Student: The target is the NADH-FMN oxidoreductase RutF from Arthrobacter, of the flavin reductase (DIM6/NTAB) family.

Target sequence: MTVQVQAPRLTSDFKAAFGGHPAGVAIIAAESDTGPVGITASSVASVSAEPPLLAFSLAANSGSAAALAAADSVVVHLLTAADRDLARIFADSRSERFTDAMAWSRMETGEPLLVHGGYSLRCTVLSRTPAGGSLLLAAEVIEIISPDAVGAPMVYHSRSFHWLGEHSVLGA

Starting minibinder: HEEEEDEDEQVKGFTPVEQVLIQILAVKAALKTLQEKGDKGDPKYKQEEEALEAQLAELEKLLAEVEAAEKAAQ

A model of the two together, with the target as the first chain:
Amino acid sequence: MTVQVQAPRLTSDFKAAFGGHPAGVAIIAAESDTGPVGITASSVASVSAEPPLLAFSLAANSGSAAALAAADSVVVHLLTAADRDLARIFADSRSERFTDAMAWSRMETGEPLLVHGGYSLRCTVLSRTPAGGSLLLAAEVIEIISPDAVGAPMVYHSRSFHWLGEHSVLGA
Amino acid sequence: HEEEEDEDEQVKGFTPVEQVLIQILAVKAALKTLQEKGDKGDPKYKQEEEALEAQLAELEKLLAEVEAAEKAAQ
């Protein structure tokens, strides 16, 4: 694999290209010294099925992201369309999170777990790799909590949350 | 100073460097699986191991190039 690496124009073109590329949505949550923390992210990728590995990326510039980056254990909540309100809460740094009014609990191992429509993946962090202003974390999935029924996927695109269903099936 | 939805970078995608790092992680996982569970007596084992090692070397070269391009843009 060969890539031509070029000056600042390539970086801006790359940002423009991927700014329009849709992504899945997750909430990454962990326990910290000051209580539970979590953020909405579209930067979760499957790395391997065996061993079961994923990667996610955190901006290295804020308190919630810093607390998550320091955690050895996280829960990755893969969001569905039913979870739009949760996605908005954890995307807005000014929102209160993990309140008594929200449906969540602590796992026996301590991690905060949100009640939502999709899979919840309890992970152990294996590595943290700086990448510019971001930190890429690799983690092994050690427990999966499955939903009773698989809900419609949520998609992040153009700074908005969308969902996939019959209305979006091509050729219908 | 402004208040904006991205103070925490709440819905963050992967950067170019991170996309290369993810590929490196995947190749490293495949190589580890081959070395731990592969049949070393299989005549194709060495060929597969060498292919993964070569892919890793190319990705590490790509990483250095992408990092240099990102730094030059700063």
């Amino acid at each position: 694999m060969t890539v031509q690496v070029q000056a600042p124009r390539l970086t801006s073109d790359f940002k423009a290209a991927f700014g329009g590329h849709p992504a899945g949505v997750a909430i990454i949550a962990a326990e910290s010294d000051t209580g539970p923390v979590g953020i909405t992210a579209s930067s979760v990728a499957s790395v391997s099925a065996e061993p079961p590995l994923l990667a996610f990326s955190l901006a290295a510039n804020s308190g919630s992201a810093a607390a998550l980056a320091a955690a050895d254990s996280v829960v990755v909540h893969l969001l569905t369309a039913a979870d739009r309100d949760l996605a908005r809460i954890f995307a807005d740094s000014r929102s209160e999170r993990f309140t008594d009014a929200m449906a969540w609990s602590r796992m026996e191992t301590g991690e905060p777990l949100l009640v939502h429509g999709g899979y919840s993946l309890r992970c152990t962090v294996l590595s943290r790799t700086p990448a510019g202003g971001s930190l890429l974390l690799a983690a092994e999935v050690i427990e999966i909590i499955s939903p009773d029924a698989v809900g419609a996927p949520m998609v992040y695109h153009s700074r908005s949350f969308h969902w996939l269903g019959e209305h979006s099936v091509l050729g219908a | 100073h402004e208040e904006e939805e991205d103070e925490d970078e709440q819905v963050k995608g992967f950067t170019p460097v991170e996309q290369v790092l993810i590929q490196i992680l995947a190749v490293k996982a495949a190589l580890k699986t081959l070395q731990e569970k592969g049949d070393k007596g299989d005549p194709k084992y060495k060929q597969e191991e060498e292919a993964l090692e070569a892919q890793l070397a190319e990705l590490e070269k790509l990483l250095a190039e992408v990092e240099a391009a990102e730094k030059a843009a700063q």

The complexes are computer models, and the binding outcomes are predicted from them rather than measured.

Consider swapping the binder's Gln10 to Asn. Does it raise, lower, or preserve binding?

Tutor: It raises predicted binding, and this variant becomes the current lead. Gln10, in a binder loop, rests against target Ala91. Asn, one methylene shorter, lies against target Ile39 and Ala59 instead, hydrogen bonds to the backbone of Ala59, and pairs backbone to backbone with target Ser42. Binder Lys12 gives up its own backbone pairing with that serine, and binder Val11 loses touch with target Ser42 and Phe161. The shorter amide seems to anchor the loop well enough to outweigh those losses.

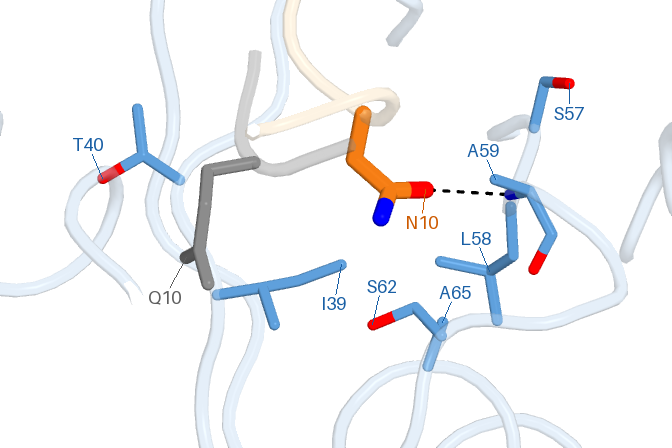
Binder Gln10 to Asn, with the old side chain gray, the new one orange, and target residues including Ile39 and Ala59 blue. These views use one predicted model apiece and draw its polar contacts as dashes; the text follows the consensus of the predictions, so the two can differ.

Student: Could Ile22 to Tyr cost the binder some of its grip?

Tutor: Yes, the predicted grip loosens greatly, so Ile stays. It sits in the binder's first helix against target Leu136, a natural pairing of aliphatic side chains. The Tyr variant cannot be placed reliably on the target. Its large ring and polar hydroxyl may not fit where Ile does.

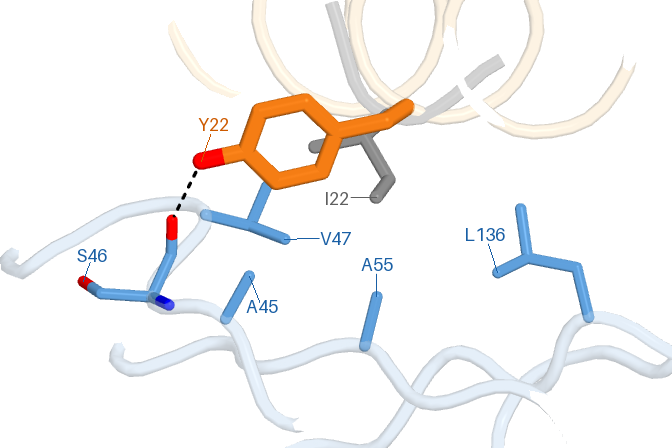
Binder Ile22 to Tyr, with target Val47, Ala55 and Leu136.

Student: Choose one label for binder Glu5 to Asp: beneficial, detrimental, or neutral.

Tutor: Neutral, by prediction, and the swap is not kept. This loop glutamate only grazes target Arg159, and the shorter Asp has no lasting partner, so there is apparently little to lose.

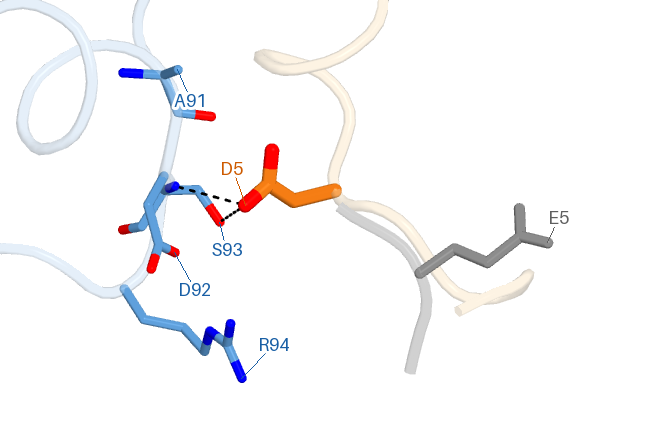
Binder Glu5 to Asp, the old binder overlaid on the new pose, with target Asp92 and Arg94.

Student: My colleague thinks the Val11 to Leu variant binds more poorly than the current lead. Is that true?

Tutor: No, it is predicted to bind more strongly, and Leu11 joins Asn10 in the current lead. In the binder's loop, Val touches target Thr40 and Tyr156, whereas Leu meets target Tyr156 and Phe161. Binder Asn10 also gains contact with target Ala41. The longer hydrophobic side chain probably reaches the two aromatic rings more easily.

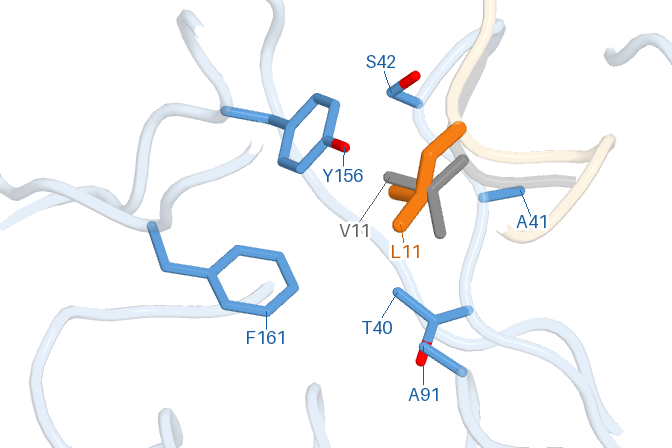
Binder Val11 to Leu, with target Thr40, Tyr156 and Phe161.

Student: I'm thinking about Glu7 to Asp, Asn10 to Arg and Glu18 to Pro together in the binder. Worth it?

Tutor: Probably not; binding is predicted to fall sharply, and no dependable binding arrangement emerges. Binder Glu7 has no stable contact to lose, but Asn10 holds the loop to target Ser42 and Ala59. Binder Glu18, in the first helix, hydrogen bonds to target Ser57 and lies against target Ala131 and Leu136. Arg may be too long to replace Asn, and Pro cannot make Glu's side-chain bond and may distort the helix. This round cannot separate those effects.

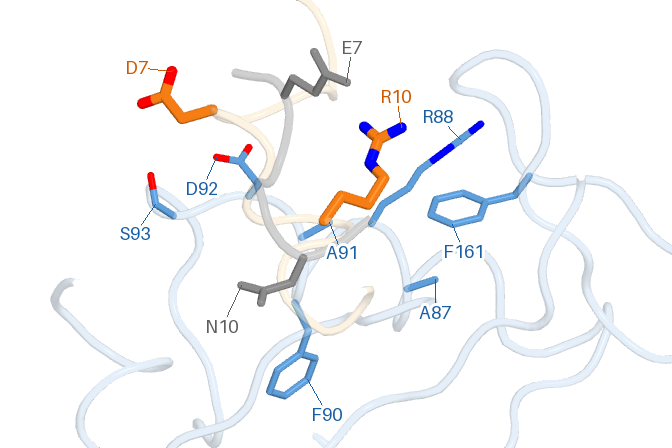
Binder Asn10 to Arg and Glu7 to Asp, overlaid on the earlier pose, with target Ala91, Asp92 and Phe161.

Student: Consider binder Glu5 to Asp again, now with Leu11 present. Does binding rise, fall, or hold?

Tutor: It holds in the prediction, and Glu stays. Glu5 has no persistent partner here, while Asp comes near target Asp92. Like charges repel, but a loop may be mobile enough to tolerate that.

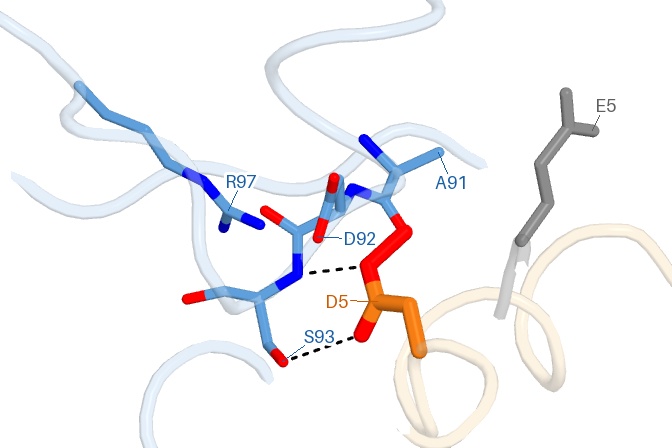
Binder Glu5 to Asp, the old binder overlaid on the new pose, with target Asp92 and Arg97.

Student: Could Ala26 to Lys weaken the binder's grip?

Tutor: No, the modelled grip stays about as before, and the current lead is unchanged. Ala26, in the first helix, just brushes target Val47, and Lys makes fuller contact, presumably through its hydrocarbon stem. Elsewhere, binder Leu11 gains contact and a backbone hydrogen bond with target Ser42, but binder Lys12 loses its backbone bonds to target Ser42 and Ser43, and binder Asp6 approaches the like-charged target Asp92. These shifts may cancel.

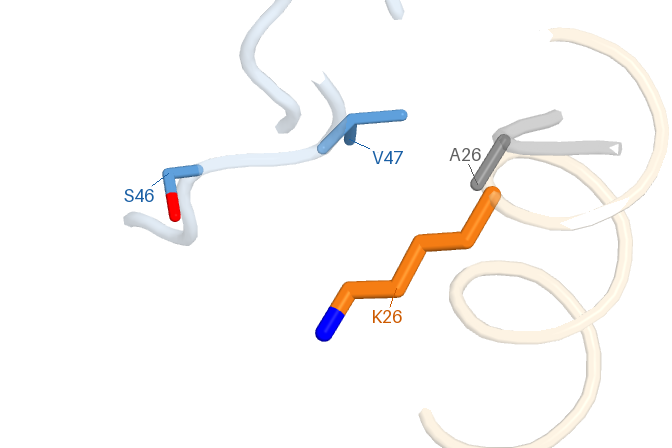
Binder Ala26 to Lys, with target Ser46 and Val47.

Student: Which label fits binder Lys12 to Arg: beneficial, detrimental, or neutral?

Tutor: Neutral, as computed, so it is not adopted in this round. Either loop residue bonds to target Ser42 and Ser43 through its backbone, which may explain the tolerance. The hydrogen bond from Lys to target Ser57 disappears, while binder Glu18 gains one to target Ser134.

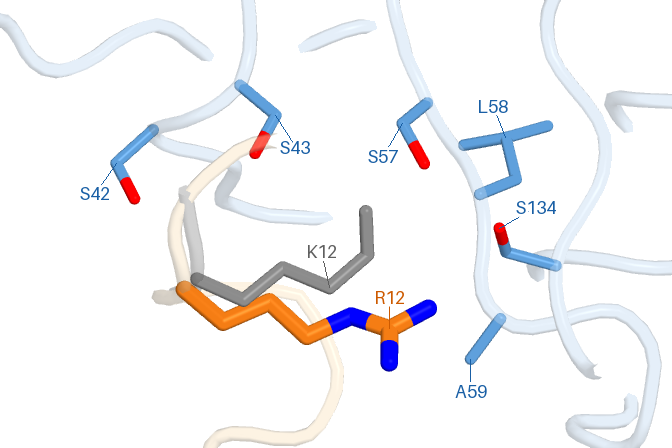
Binder Lys12 to Arg, with target Ser42, Ser43, Ser57 and Ser134.

Student: Is it true, as my colleague suspects, that Glu18 to Tyr makes a poorer binder than the current lead?

Tutor: Yes, predicted binding is far poorer, and the model finds no convincing placement. Glu18 offers a carboxylate to target Ser57 while fitting against target Ala131 and Leu136. A rigid, bulky ring probably cannot do both jobs in that space.

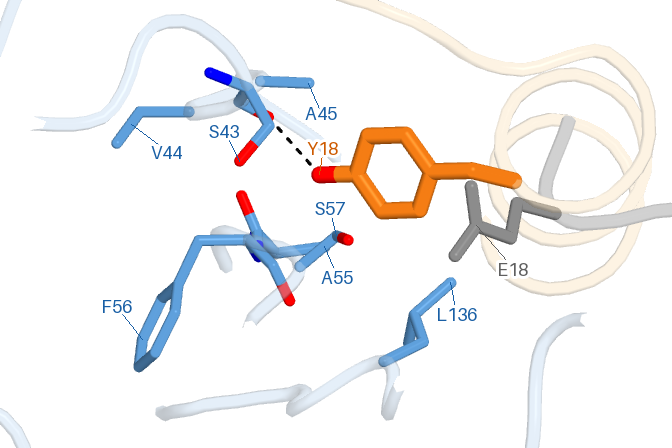
Binder Glu18 to Tyr, with target Phe56, Ser57 and Leu136.

Student: What about Asn10 to Gln, Leu11 to Ile and Ile22 to Phe in the binder? Worth it?

Tutor: Probably not; a large drop in binding is predicted, with the binder's position left uncertain. Gln undoes the earlier gain from Asn10. Ile branches closer to the backbone than Leu and may miss target Tyr156 and Phe161, while Phe may crowd target Leu136. Each swap looks conservative, and any could contribute.

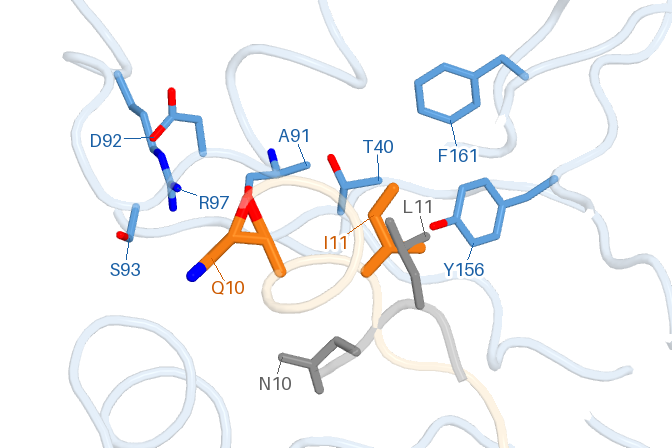
Binder Leu11 to Ile and Asn10 to Gln, with target Thr40, Tyr156 and Phe161.

Student: Consider Asp8 to Ile, Leu11 to Val and Glu18 to Tyr in the binder. Do they raise, lower, or preserve binding?

Tutor: They lower predicted binding greatly, leaving no trustworthy complex. Binder Asp8, in the loop, only skims target Ala91, and Val removes the Leu that reaches target Tyr156 and Phe161. Tyr18 causes a large drop by itself, so it could suffice here, and we learn little about Ile8.

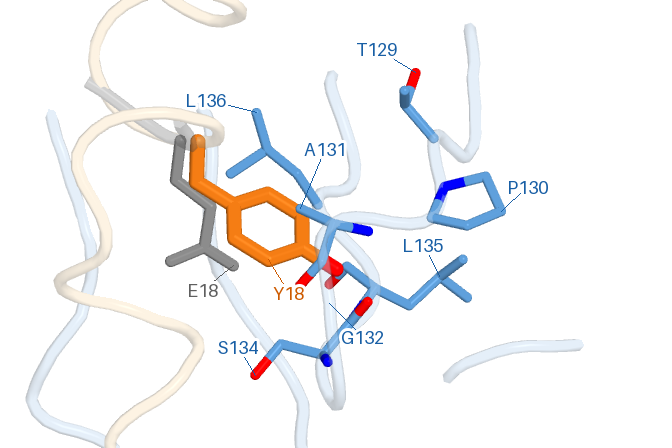
Binder Glu18 to Tyr, overlaid on the earlier pose, with target Ala131, Ser134 and Leu136.

Student: Could Asn10 to His, Phe14 to Ser and Ile22 to Leu cost the binder some grip?

Tutor: Yes, the expected grip loosens severely, and the new contacts cannot be read with confidence. The binder's Phe14 reaches from the loop to target Ser43, Val44, Ala45, Phe56, Ser57 and Leu136. Small, polar Ser would probably leave much of that patch uncovered. Still, His may disturb the loop's hydrogen bonds and Leu may fit target Leu136 differently, so no single swap takes the blame.

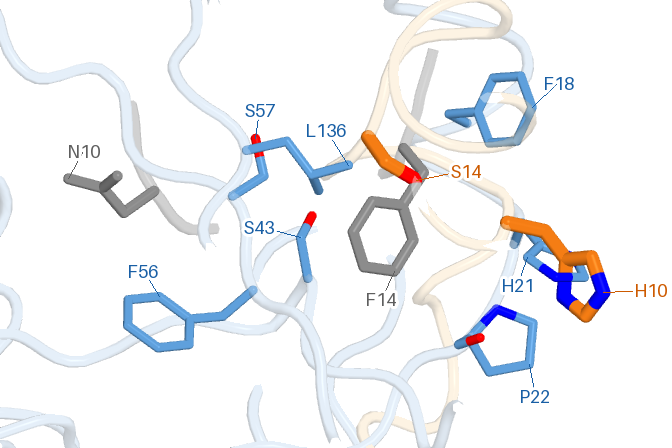
Binder Phe14 to Ser and Asn10 to His, overlaid on the earlier pose, with target Ser43, Phe56 and Leu136.

Student: Pick a label for binder Ala26 to Leu: beneficial, detrimental, or neutral.

Tutor: Detrimental in the prediction, and by a wide margin, so the current lead stands. Leu settles against target Val47, which Ala hardly reaches. That contact doesn't explain the loss, and neither does size alone, since Lys is tolerated. Leu's branched shape might be harder to accommodate.

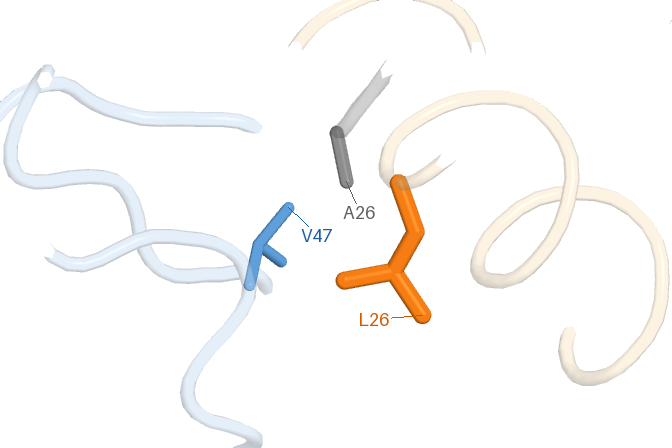
Binder Ala26 to Leu, with target Val47.

Student: My colleague expects a binder with Lys12 to Arg, Gly13 to Pro and Ala26 to Lys to bind more poorly than the current lead. Do you agree?

Tutor: No, it is predicted to bind more strongly, and all three swaps enter the current lead. Binder Arg12 keeps the bonds to target Ser42, Ser43 and Ser57 and adds contact with target Ala59. Where binder Gly13 scarcely meets target Ser43, Pro rests on target Phe18. Binder Lys26 leans on target Val47. The backbone of binder Phe14 also gains a hydrogen bond to target Ser43, and binder Glu18 gains one to target Ser134.

Arg12 and Lys26 are each neutral alone, which suggests that Pro matters, perhaps by stiffening the loop and covering an aromatic ring. But Pro is not tried alone, so the gain may need the combination.

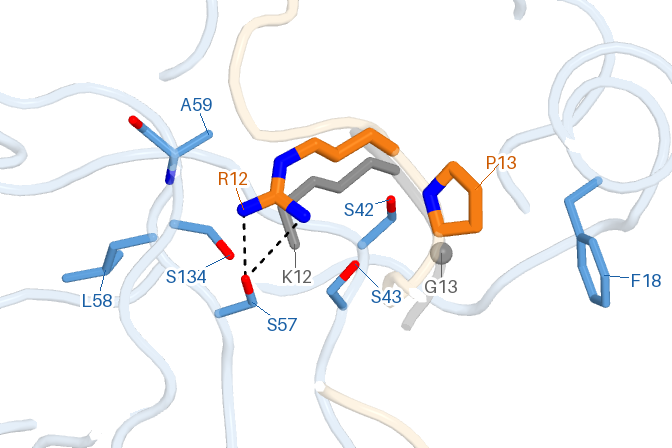
Binder Lys12 to Arg and Gly13 to Pro, with target Phe18, Ser43, Ser57 and Ala59.

Student: I'm thinking about Glu70 to Gln for the binder. Worth it?

Tutor: Not for binding; little change is expected, and Glu stays. This second-helix residue has no regular contact with the target, and uncharged Gln only brushes target Ala131 and Gly132. Binder Phe14 loses its backbone bond to target Ser43 at no evident cost.

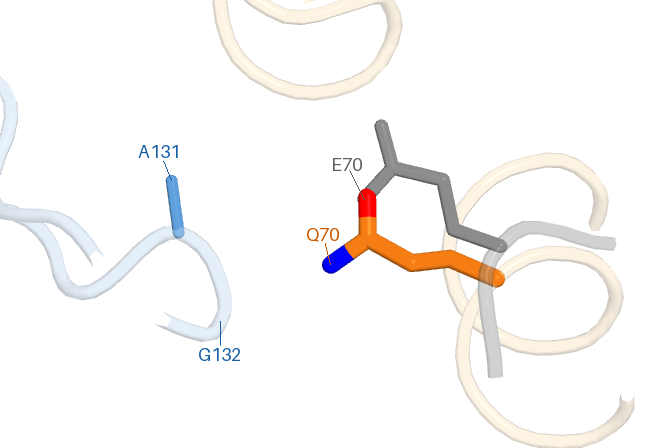
Binder Glu70 to Gln, with target Ala131 and Gly132.

Student: Consider Glu5 to Asp on the current lead. Does it raise, lower, or preserve binding?

Tutor: It preserves predicted binding and is not carried forward. Binder Glu5 now lies against target Arg94, whereas Asp only grazes target Ser93. The arginine contact apparently contributes little.

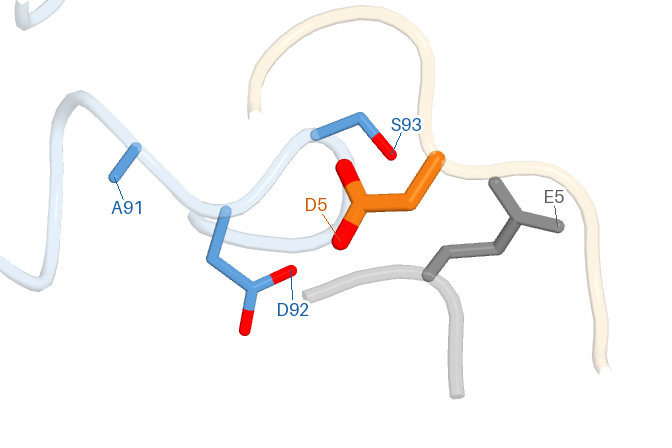
Binder Glu5 to Asp, the old binder overlaid on the new pose, with target Ala91, Asp92 and Ser93.

Student: Which design comes out best overall?

Tutor: The one carrying Gln10 to Asn, Val11 to Leu, Lys12 to Arg, Gly13 to Pro and Ala26 to Lys. Its predicted binding is far better than the starting design's, and its interface is modelled with confidence.

Final sequence: HEEEEDEDENLRPFTPVEQVLIQILKVKAALKTLQEKGDKGDPKYKQEEEALEAQLAELEKLLAEVEAAEKAAQ

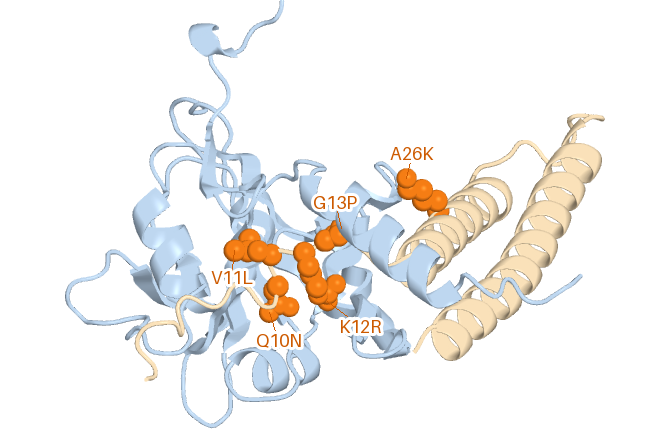
The whole final complex, with the target pale blue, the binder pale orange, and side chains that differ from the start as orange spheres.

Student: So what does this target want from a binder?

Tutor: The predictions favor a closely fitted loop followed by a helix with a mostly aliphatic face. In the binder's loop, they favor a short amide at position 10 for target Ala59, and Leu at 11 for target Tyr156 and Phe161. Lys or Arg at 12 supports backbone bonds to target Ser42 and Ser43, and Pro13 against target Phe18 is favored in company with binder Arg12 and Lys26. The binder's aromatic Phe14 looks worth keeping for its broad contact, though it is never changed alone.

In the binder's helix, they favor Glu18 for target Ser57 and Ser134, and Ile22 for target Leu136. Binder Val17, Leu21 and Leu25 extend the hydrophobic face, and binder Lys37 forms a salt bridge with target Glu50, though none of these is varied. The predictions argue against Tyr at binder position 18 or 22 and Leu at 26, while conservative swaps at 5 and 70 make little difference.